User: Which surface of the target does the binder cover? The target is an acyl carrier protein from Aquimarina, possibly just one domain of it, and the binder is a nanobody.

Target sequence: MENLLDEIAEIIAPIAECDIADVTPDVNLPNTLGVDSLRGLEIMVMIERKFKVKLSEERLQEMTTPKRIANMITEQL

Starting nanobody: QVQLVESGGGLVQAGGSLRLSCAASGFTFTILIMHWYRQAPGKEREWVAAINLVQDSTHYADSVKGRFTISRDNAKNTVYLQMNSLKPEDTAVYYCNVLVEYPDGSIRRYWGQGTQVTVSS

The two are predicted to dock like this:
């Protein structure tokens, strides 16, 4: 249950087509892992399904690191 | 395995319309996002449109906004691209791309084989 960052990394790695070890809490998703807005949309959809939360697409720009995504999820709990 | 079949391409005069379809079939899966891409001769593949099937929202490249509409048929795992006011610059092979989730939680991406759209002046 306290492995939220690990669960987020499991979603990000296959979508970004990168090694899961590279999905560190502070990694810059667009600049370092090449996550563009289309991949960000895919990540958002998987986050919503896995964690049963609703994220607005207008907040895609906030999804810059796995830690930021974790904070967005916890806002909804 | 997911199979994607594009259809609806063809030859049309400038100013005309076509409707493309992308039908997904296979084992039980959930389509999360469907994209349309296109590739003109000698150019890189470019993104055209997307539909988020979870939030039912749509997104378009600037070059097609106002002319193209993406929609879905929930009963058939089919997504459509209505293309209006076609221009010669829209000539390309159009591909669908889907991101799916299987019941075991695995995520897979699939590409269709493409359908040719030719817009004559």
């Amino acid at each position: 249950m306290e492995n939220l960052l690990d669960e987020i990394a499991e979603i990000i790695a296959p979508i970004a087509e990168c090694d899961i070890a590279d999905v560190t809490p502070d990694v810059n998703l667009p600049n370092t892992l090449g996550v563009d807005s289309l991949r960000g949309l895919e990540i958002m959809v998987m986050i919503e399904r896995k964690f049963k939360v609703k994220l607005s697409e207008e907040r895609l720009q906030e999804m810059t690191t796995p830690k930021r995504i974790a904070n967005m999820i916890t806002e909804q709990l | 395995q997911v199979q994607l079949v594009e259809s609806g391409g063809g030859l049309v005069q400038a100013g005309g319309s076509l409707r493309l379809s992308c039908a997904a079939s296979g084992f039980t899966f959930t389509i999360l996002i469907m994209h349309w891409y296109r590739q003109a001769p000698g150019k890189e593949r470019e993104w055209v449109a997307a539909i988020n099937l979870v939030q039912d929202s749509t997104h378009y490249a600037d070059s097609v906004k106002g002319r193209f509409t993406i929609s879905r048929d929930n009963a058939k795992n089919t997504v459509y691209l209505q293309m209006n006011s076609l221009k010669p610059e829209d000539t390309a092979v159009y591909y669908c791309n889907v991101l799916v989730e299987y019941p075991d939680g695995s995520i897979r991406r699939y590409w269709g084989q493409g359908t040719q759209v030719t817009v004559s002046s």

Reply: It covers a mostly helical face, where the target's hydrophobic Leu38, Leu41, Val45 and Met46 lie among the charged Arg39, Glu42, Glu48 and Arg49, with Glu57 on a nearby loop. Numbering is sequential along each chain. Every statement about binding here rests on a computed assessment of a modelled structure, with nothing measured. Each candidate is compared with the parent, the best nanobody so far.

User: What does threonine 30 to asparagine do in CDR1?

Reply: No real change in binding is predicted. Either side chain only grazes the target's Arg49, so there is probably little to gain or lose. The parent stays.

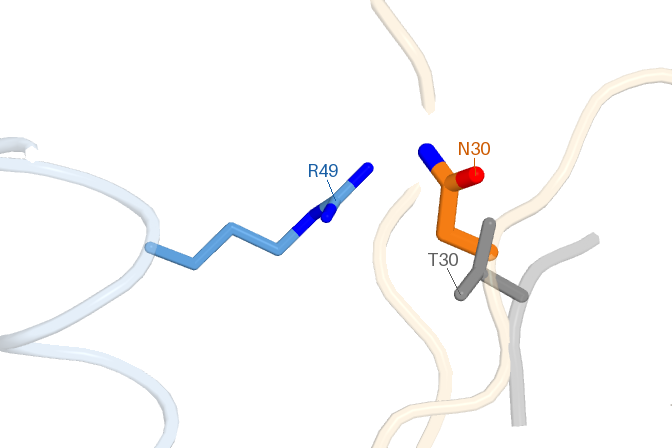
Threonine 30 to asparagine beside the target's Arg49, with the old side chain gray, the new one orange and target residues blue. Each close-up shows one of several predicted models, with close polar atoms joined by dashes; the text goes by what most predictions agree on, which may be fewer bonds.

User: And glutamate 101 to isoleucine with arginine 109 to isoleucine, both in CDR3?

Reply: The pair is expected to hurt, and is dropped. In the parent, Glu101 forms a salt bridge with the target's Arg49, and Arg109 forms one with the target's Glu42 while lying near the like-charged Arg39. Isoleucine can make neither bridge, and the candidate has no reliable pose. Either mutation could be responsible.

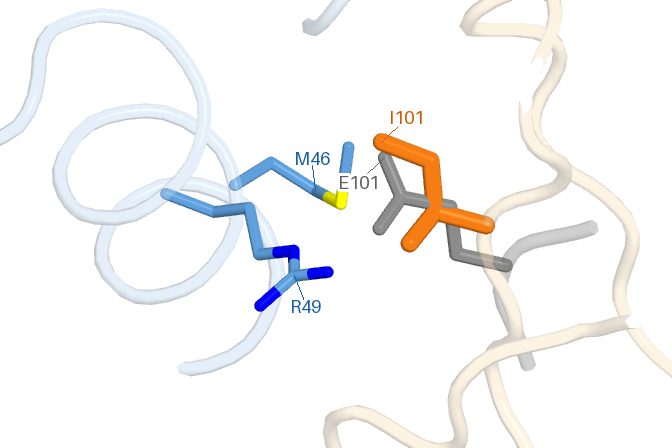
Glutamate 101 to isoleucine, with the target's Met46 and Arg49.

User: What about leucine 99 to histidine?

Reply: The predicted effect is negative. Leu99, in CDR3, rests against the target's Glu42, and with histidine the model cannot place the nanobody with confidence. A rigid, polar ring may fit poorly where an aliphatic chain sits, so leucine stays.

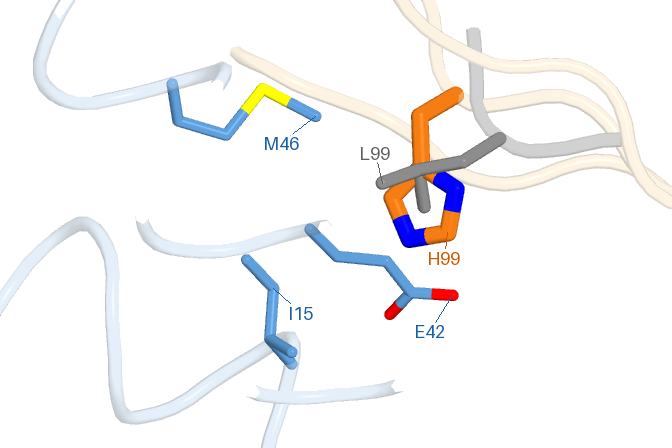
Leucine 99 to histidine, with the target's Ile15, Glu42 and Met46.

User: How does glutamine 55 to glycine fare in CDR2?

Reply: It is predicted to leave binding about the same, so the parent stands. Gln55 hydrogen bonds to the target's Glu48 and Leu55 backbone and leans on Glu57, while glycine makes no lasting contact. Some neighbouring contacts go too, but the nanobody's His59 picks up the target's Leu41, and Leu99 reaches Ile15, which may compensate.

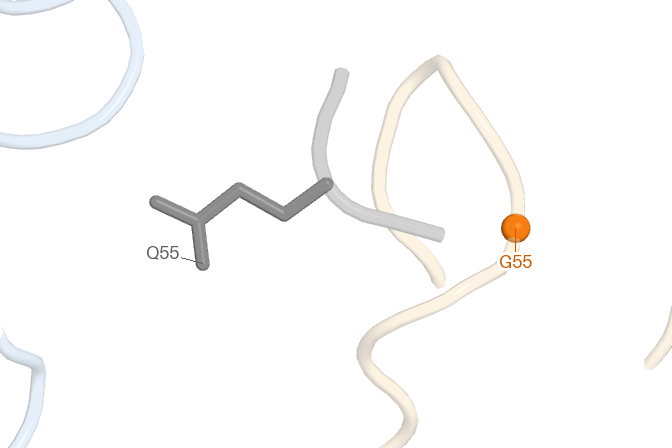
Glutamine 55 to glycine, with the old binder laid onto the new pose and no target residue close enough to draw.

User: What happens with leucine 32 to glutamine in CDR1?

Reply: This is predicted to boost binding, and Gln32 is carried forward. Leucine lies against the target's Val45, Met46 and Arg49, whereas glutamine only brushes Val45 and Arg49. The nanobody's Val54 also loses Val45, but His35 now presses on the target's Glu42, and Leu99 on Ile15 and Met46. The benefit may come from this reseating.

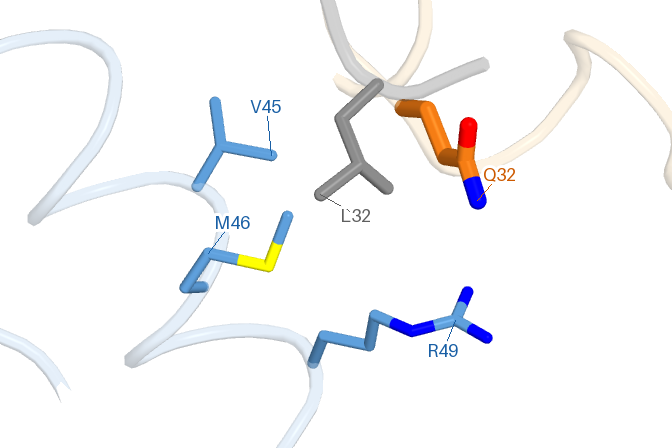
Leucine 32 to glutamine, with the target's Val45, Met46 and Arg49.

User: On that parent, what does glutamine 55 to arginine do?

Reply: It is expected to hurt. Arginine turns the hydrogen bond with the target's Glu48 into a salt bridge and keeps the bond to its Leu55 backbone, but gives up glutamine's contacts with Glu57. Since glycine is tolerated here, lost contacts are an unlikely explanation, and the long, charged chain may simply be awkward. Gln55 remains.

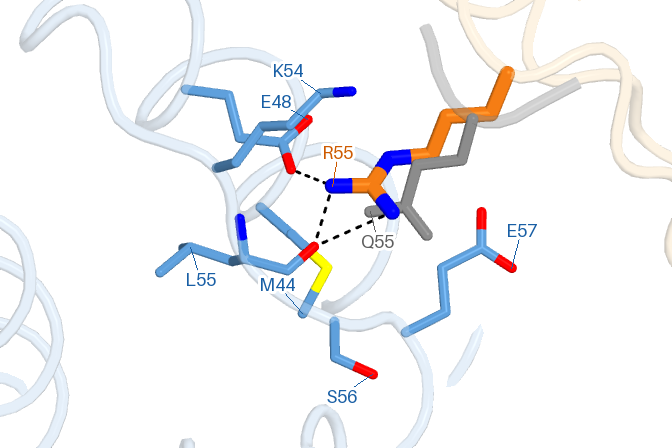
Glutamine 55 to arginine, with target residues including Glu48, Leu55 and Glu57.

User: And glutamine 32 to leucine with arginine 109 to histidine?

Reply: Together they are predicted to diminish binding, so neither is kept. Leu32 again lies on the target's Val45 and Arg49. His109 touches and hydrogen bonds to the target's Glu42, but the salt bridge is gone. The nanobody's Leu99 also loses the target's Ile15 and Met46, and Ile107 loses Ile11. Undoing the earlier gain and removing the charge may both contribute.

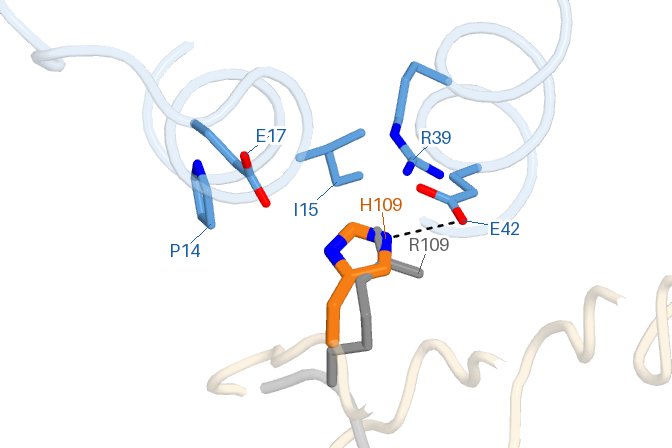
Arginine 109 to histidine, with target residues including Arg39 and Glu42.

User: What about glutamine 32 to methionine with arginine 109 to glutamine?

Reply: The predicted effect is strongly negative, and the parent stays. The candidate has no dependable pose to inspect. Gln32 only skims the target while Arg109 bridges to its Glu42, so suspicion falls on position 109, though this pair cannot separate the two.

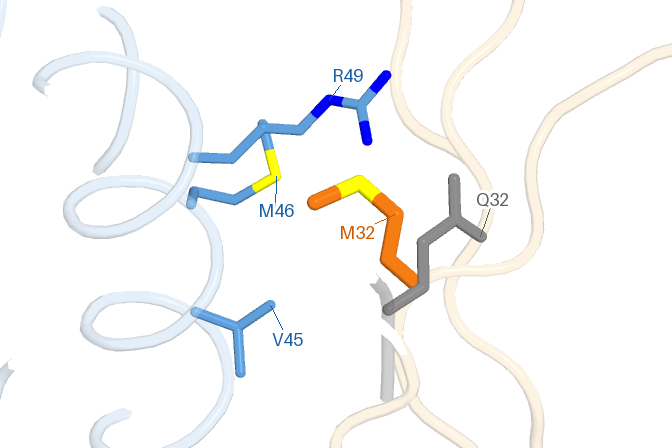
Glutamine 32 to methionine, with the target's Val45, Met46 and Arg49.

User: What does arginine 109 to lysine do alone?

Reply: It is expected to hurt badly, and Arg109 stays. Lysine keeps the positive charge, yet no convincing pose emerges. Pairing with the target's Glu42 may require arginine's longer reach and its flat guanidinium group, which can donate several hydrogen bonds.

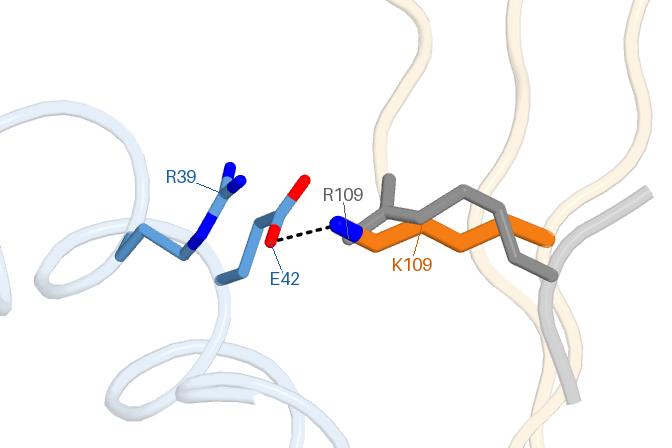
Arginine 109 to lysine, with the target's Arg39 and Glu42.

User: And glutamine 32 to tryptophan?

Reply: The predicted effect is neutral, so Gln32 remains. Tryptophan covers the target's Val45, Met46 and Arg49, as the original leucine does, yet fares like glutamine. More packing here brings no evident reward, and the contacts do not explain why leucine does less well.

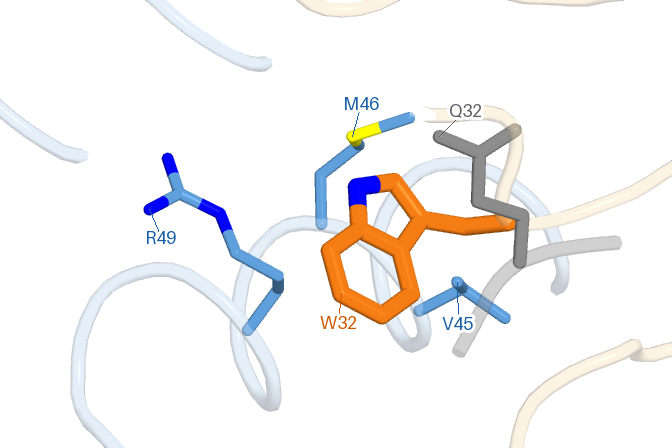
Glutamine 32 to tryptophan, with the target's Val45, Met46 and Arg49.

User: How about histidine 35 to leucine in CDR1 with asparagine 52 to threonine in CDR2?

Reply: This pair is expected to help, and both mutations enter the parent. Leu35 keeps histidine's contact with the target's Leu38 but lets go of Glu42. Thr52 trades asparagine's hydrogen bond to the target's Glu57 for packing against Leu41 and Val45, while the nanobody's Gln55 loses some contacts. Less polar side chains plausibly suit this hydrophobic patch, though neither mutation can be credited alone.

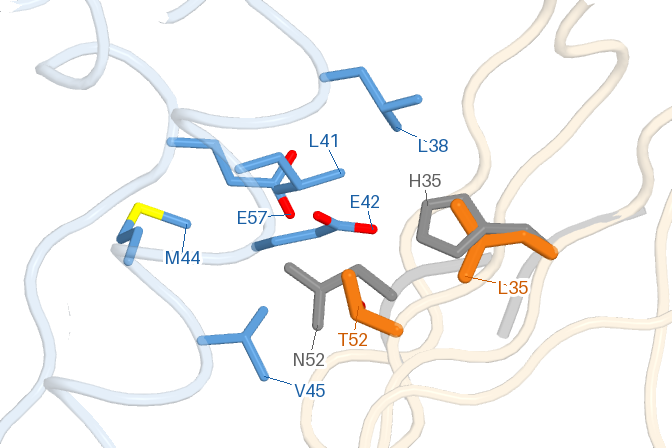
Asparagine 52 to threonine and histidine 35 to leucine, with target residues including Leu38, Leu41, Glu42, Val45 and Glu57.

User: What follows from leucine 35 to tyrosine?

Reply: Binding is predicted to diminish, so Leu35 stays. Tyrosine leaves the target's Leu38 to lie against Glu42 and hydrogen bond with it. The nanobody's Glu101 gains the target's Met46, but Leu99 loses Ile15. The ring may be too bulky for the new bond to pay off.

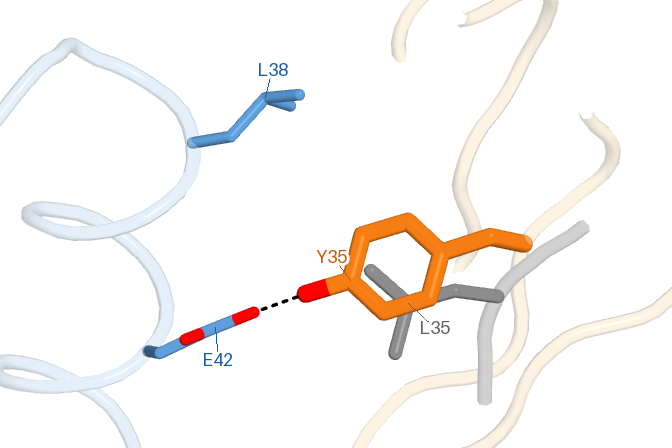
Leucine 35 to tyrosine, with the target's Leu38 and Glu42.

User: And arginine 109 to glutamine on its own?

Reply: That is expected to hurt severely, and is set aside. Glutamine cannot form the salt bridge with the target's Glu42, and the model finds no trustworthy pose. This mutation could therefore account for the earlier result alongside Met32.

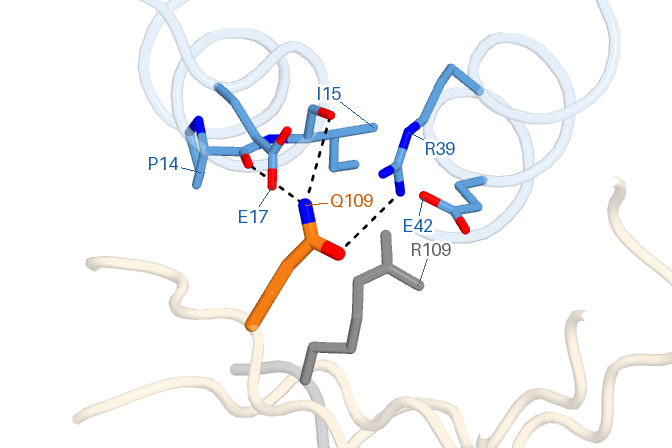
Arginine 109 to glutamine, with target residues including Arg39 and Glu42.

User: What about serine 57 to lysine in CDR2 with leucine 99 to lysine?

Reply: The predicted effect is large and negative, so both are dropped. Ser57 hydrogen bonds to the target's Glu57, and Leu99 nestles against its Ile15, Glu42 and Met46. Despite those nearby acids, the lysines leave the pose uncertain. Burying a charge at 99 may be costly, but the mutation at 57 could also matter.

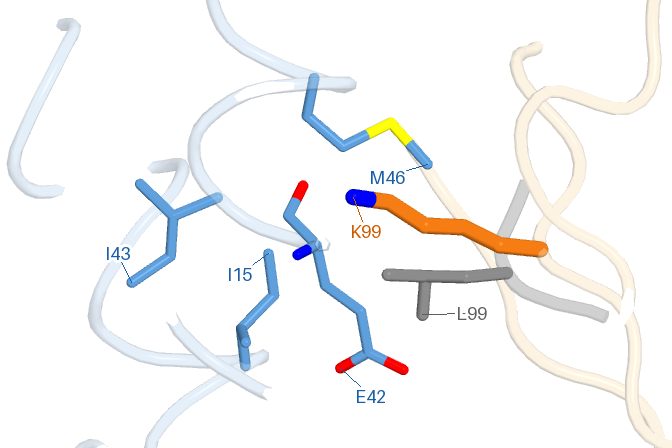
Leucine 99 to lysine, with the variant laid onto the earlier design's pose beside the target's Ile15, Glu42, Ile43 and Met46.

User: How does isoleucine 31 to glutamate in CDR1 fare with alanine 50 to tyrosine in CDR2?

Reply: Little difference in binding is expected, and the parent stands. Ile31 has no stable contact, while Glu31 makes a backbone hydrogen bond with the target's Arg49. Ala50 grazes the target's Leu38, whereas Tyr50 lies on Met44, Val45 and Glu48 and hydrogen bonds to the last. The pose shifts, taking the nanobody's Leu35 and Trp47 off Leu38 and bringing Tyr37 onto it. Gains and losses seem to cancel.

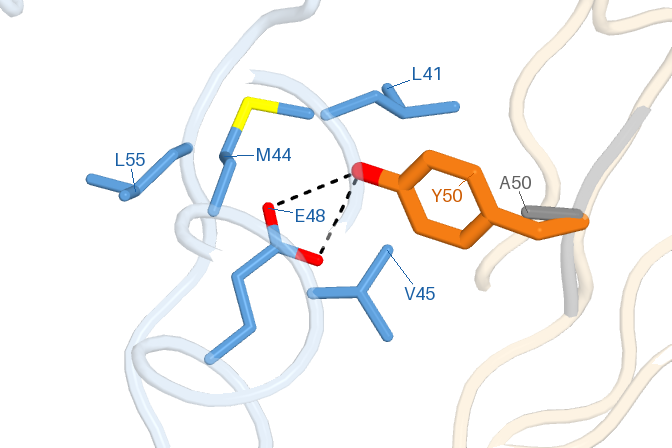
Alanine 50 to tyrosine, with the old binder laid onto the new pose and target residues including Met44, Val45 and Glu48.

User: And serine 57 to asparagine?

Reply: Predicted binding hardly changes, so Ser57 stays. Asparagine only skims the target's Glu57 where serine hydrogen bonds to it, and the nanobody's Thr52 slips off the target's Val45. That hydrogen bond appears dispensable.

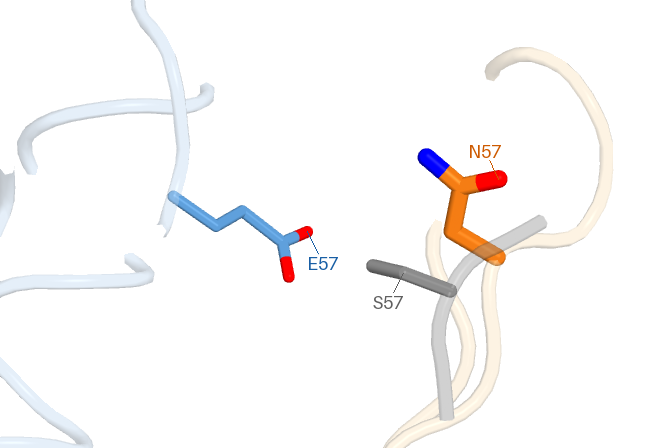
Serine 57 to asparagine, with the target's Glu57.

User: What about leucine 35 to phenylalanine with arginine 109 to glycine?

Reply: They are predicted to diminish binding sharply, and neither is kept. No credible pose remains. Glycine removes the bridge to the target's Glu42, which may be enough by itself, so the effect of phenylalanine beside the target's Leu38 is unknown.

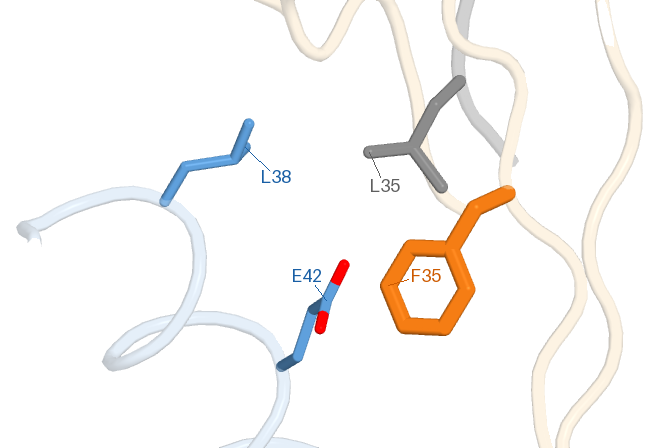
Leucine 35 to phenylalanine, with the target's Leu38 and Glu42.

User: What does leucine 35 to alanine do?

Reply: The predicted effect is positive, and Ala35 is carried forward. Alanine scarcely reaches the target's Leu38, but the nanobody's Tyr37 and Ala50 now close against that residue, and Glu101 meets the target's Met46. A smaller side chain probably lets the surfaces settle together, consistent with tyrosine's poorer showing.

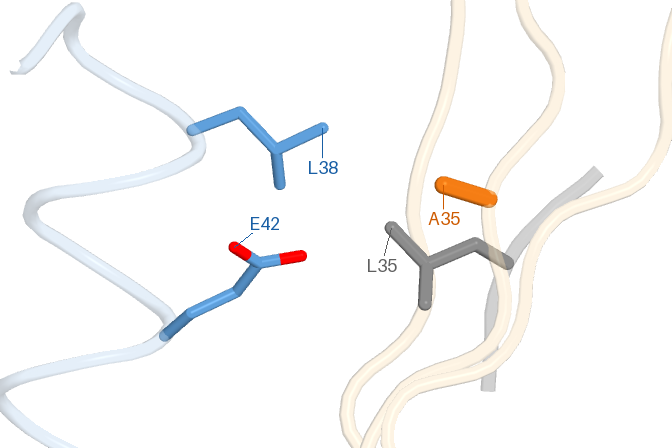
Leucine 35 to alanine, with the target's Leu38 and Glu42.

User: Which design comes out best overall?

Reply: That candidate does, carrying leucine 32 to glutamine, histidine 35 to alanine and asparagine 52 to threonine. It is predicted to bind far better than the start, with moderate confidence in the modelled interface.

Final nanobody: QVQLVESGGGLVQAGGSLRLSCAASGFTFTIQIMAWYRQAPGKEREWVAAITLVQDSTHYADSVKGRFTISRDNAKNTVYLQMNSLKPEDTAVYYCNVLVEYPDGSIRRYWGQGTQVTVSS

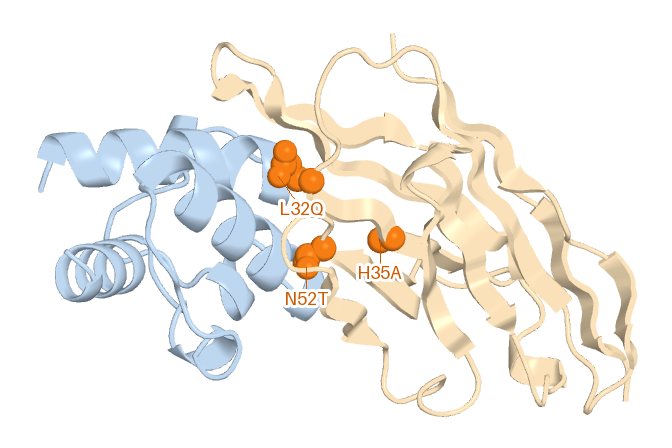
The whole final complex, with the target pale blue, the binder pale orange and the side chains that differ from the start as orange spheres.

User: So what does this target want from a binder?

Reply: The predictions favor arginine at nanobody position 109, bridging to the target's Glu42 and, in the final model, hydrogen bonding to its Ile15 backbone. Beside it, hydrophobic Leu99 and Ile107 cover the target's Ile11, Pro14, Ile15 and Met46, while Ile33 lies on Glu42 and Val45. The nanobody's Glu101 pairs with the target's Arg49, though its contribution is never isolated.

They also favor a small residue at 35, leaving the target's Leu38 room against the nanobody's Tyr37, Trp47 and Ala50, with Thr52 and His59 on the target's Leu41. Glutamine suits 32, where it ends up hydrogen bonding to the target's Arg49, and tryptophan does about as well. The hydrogen bonds from 55 and 57 seem optional.

The predictions argue against replacing Arg109, even with lysine, and against a polar or charged residue at 99, tyrosine at 35 or arginine at 55.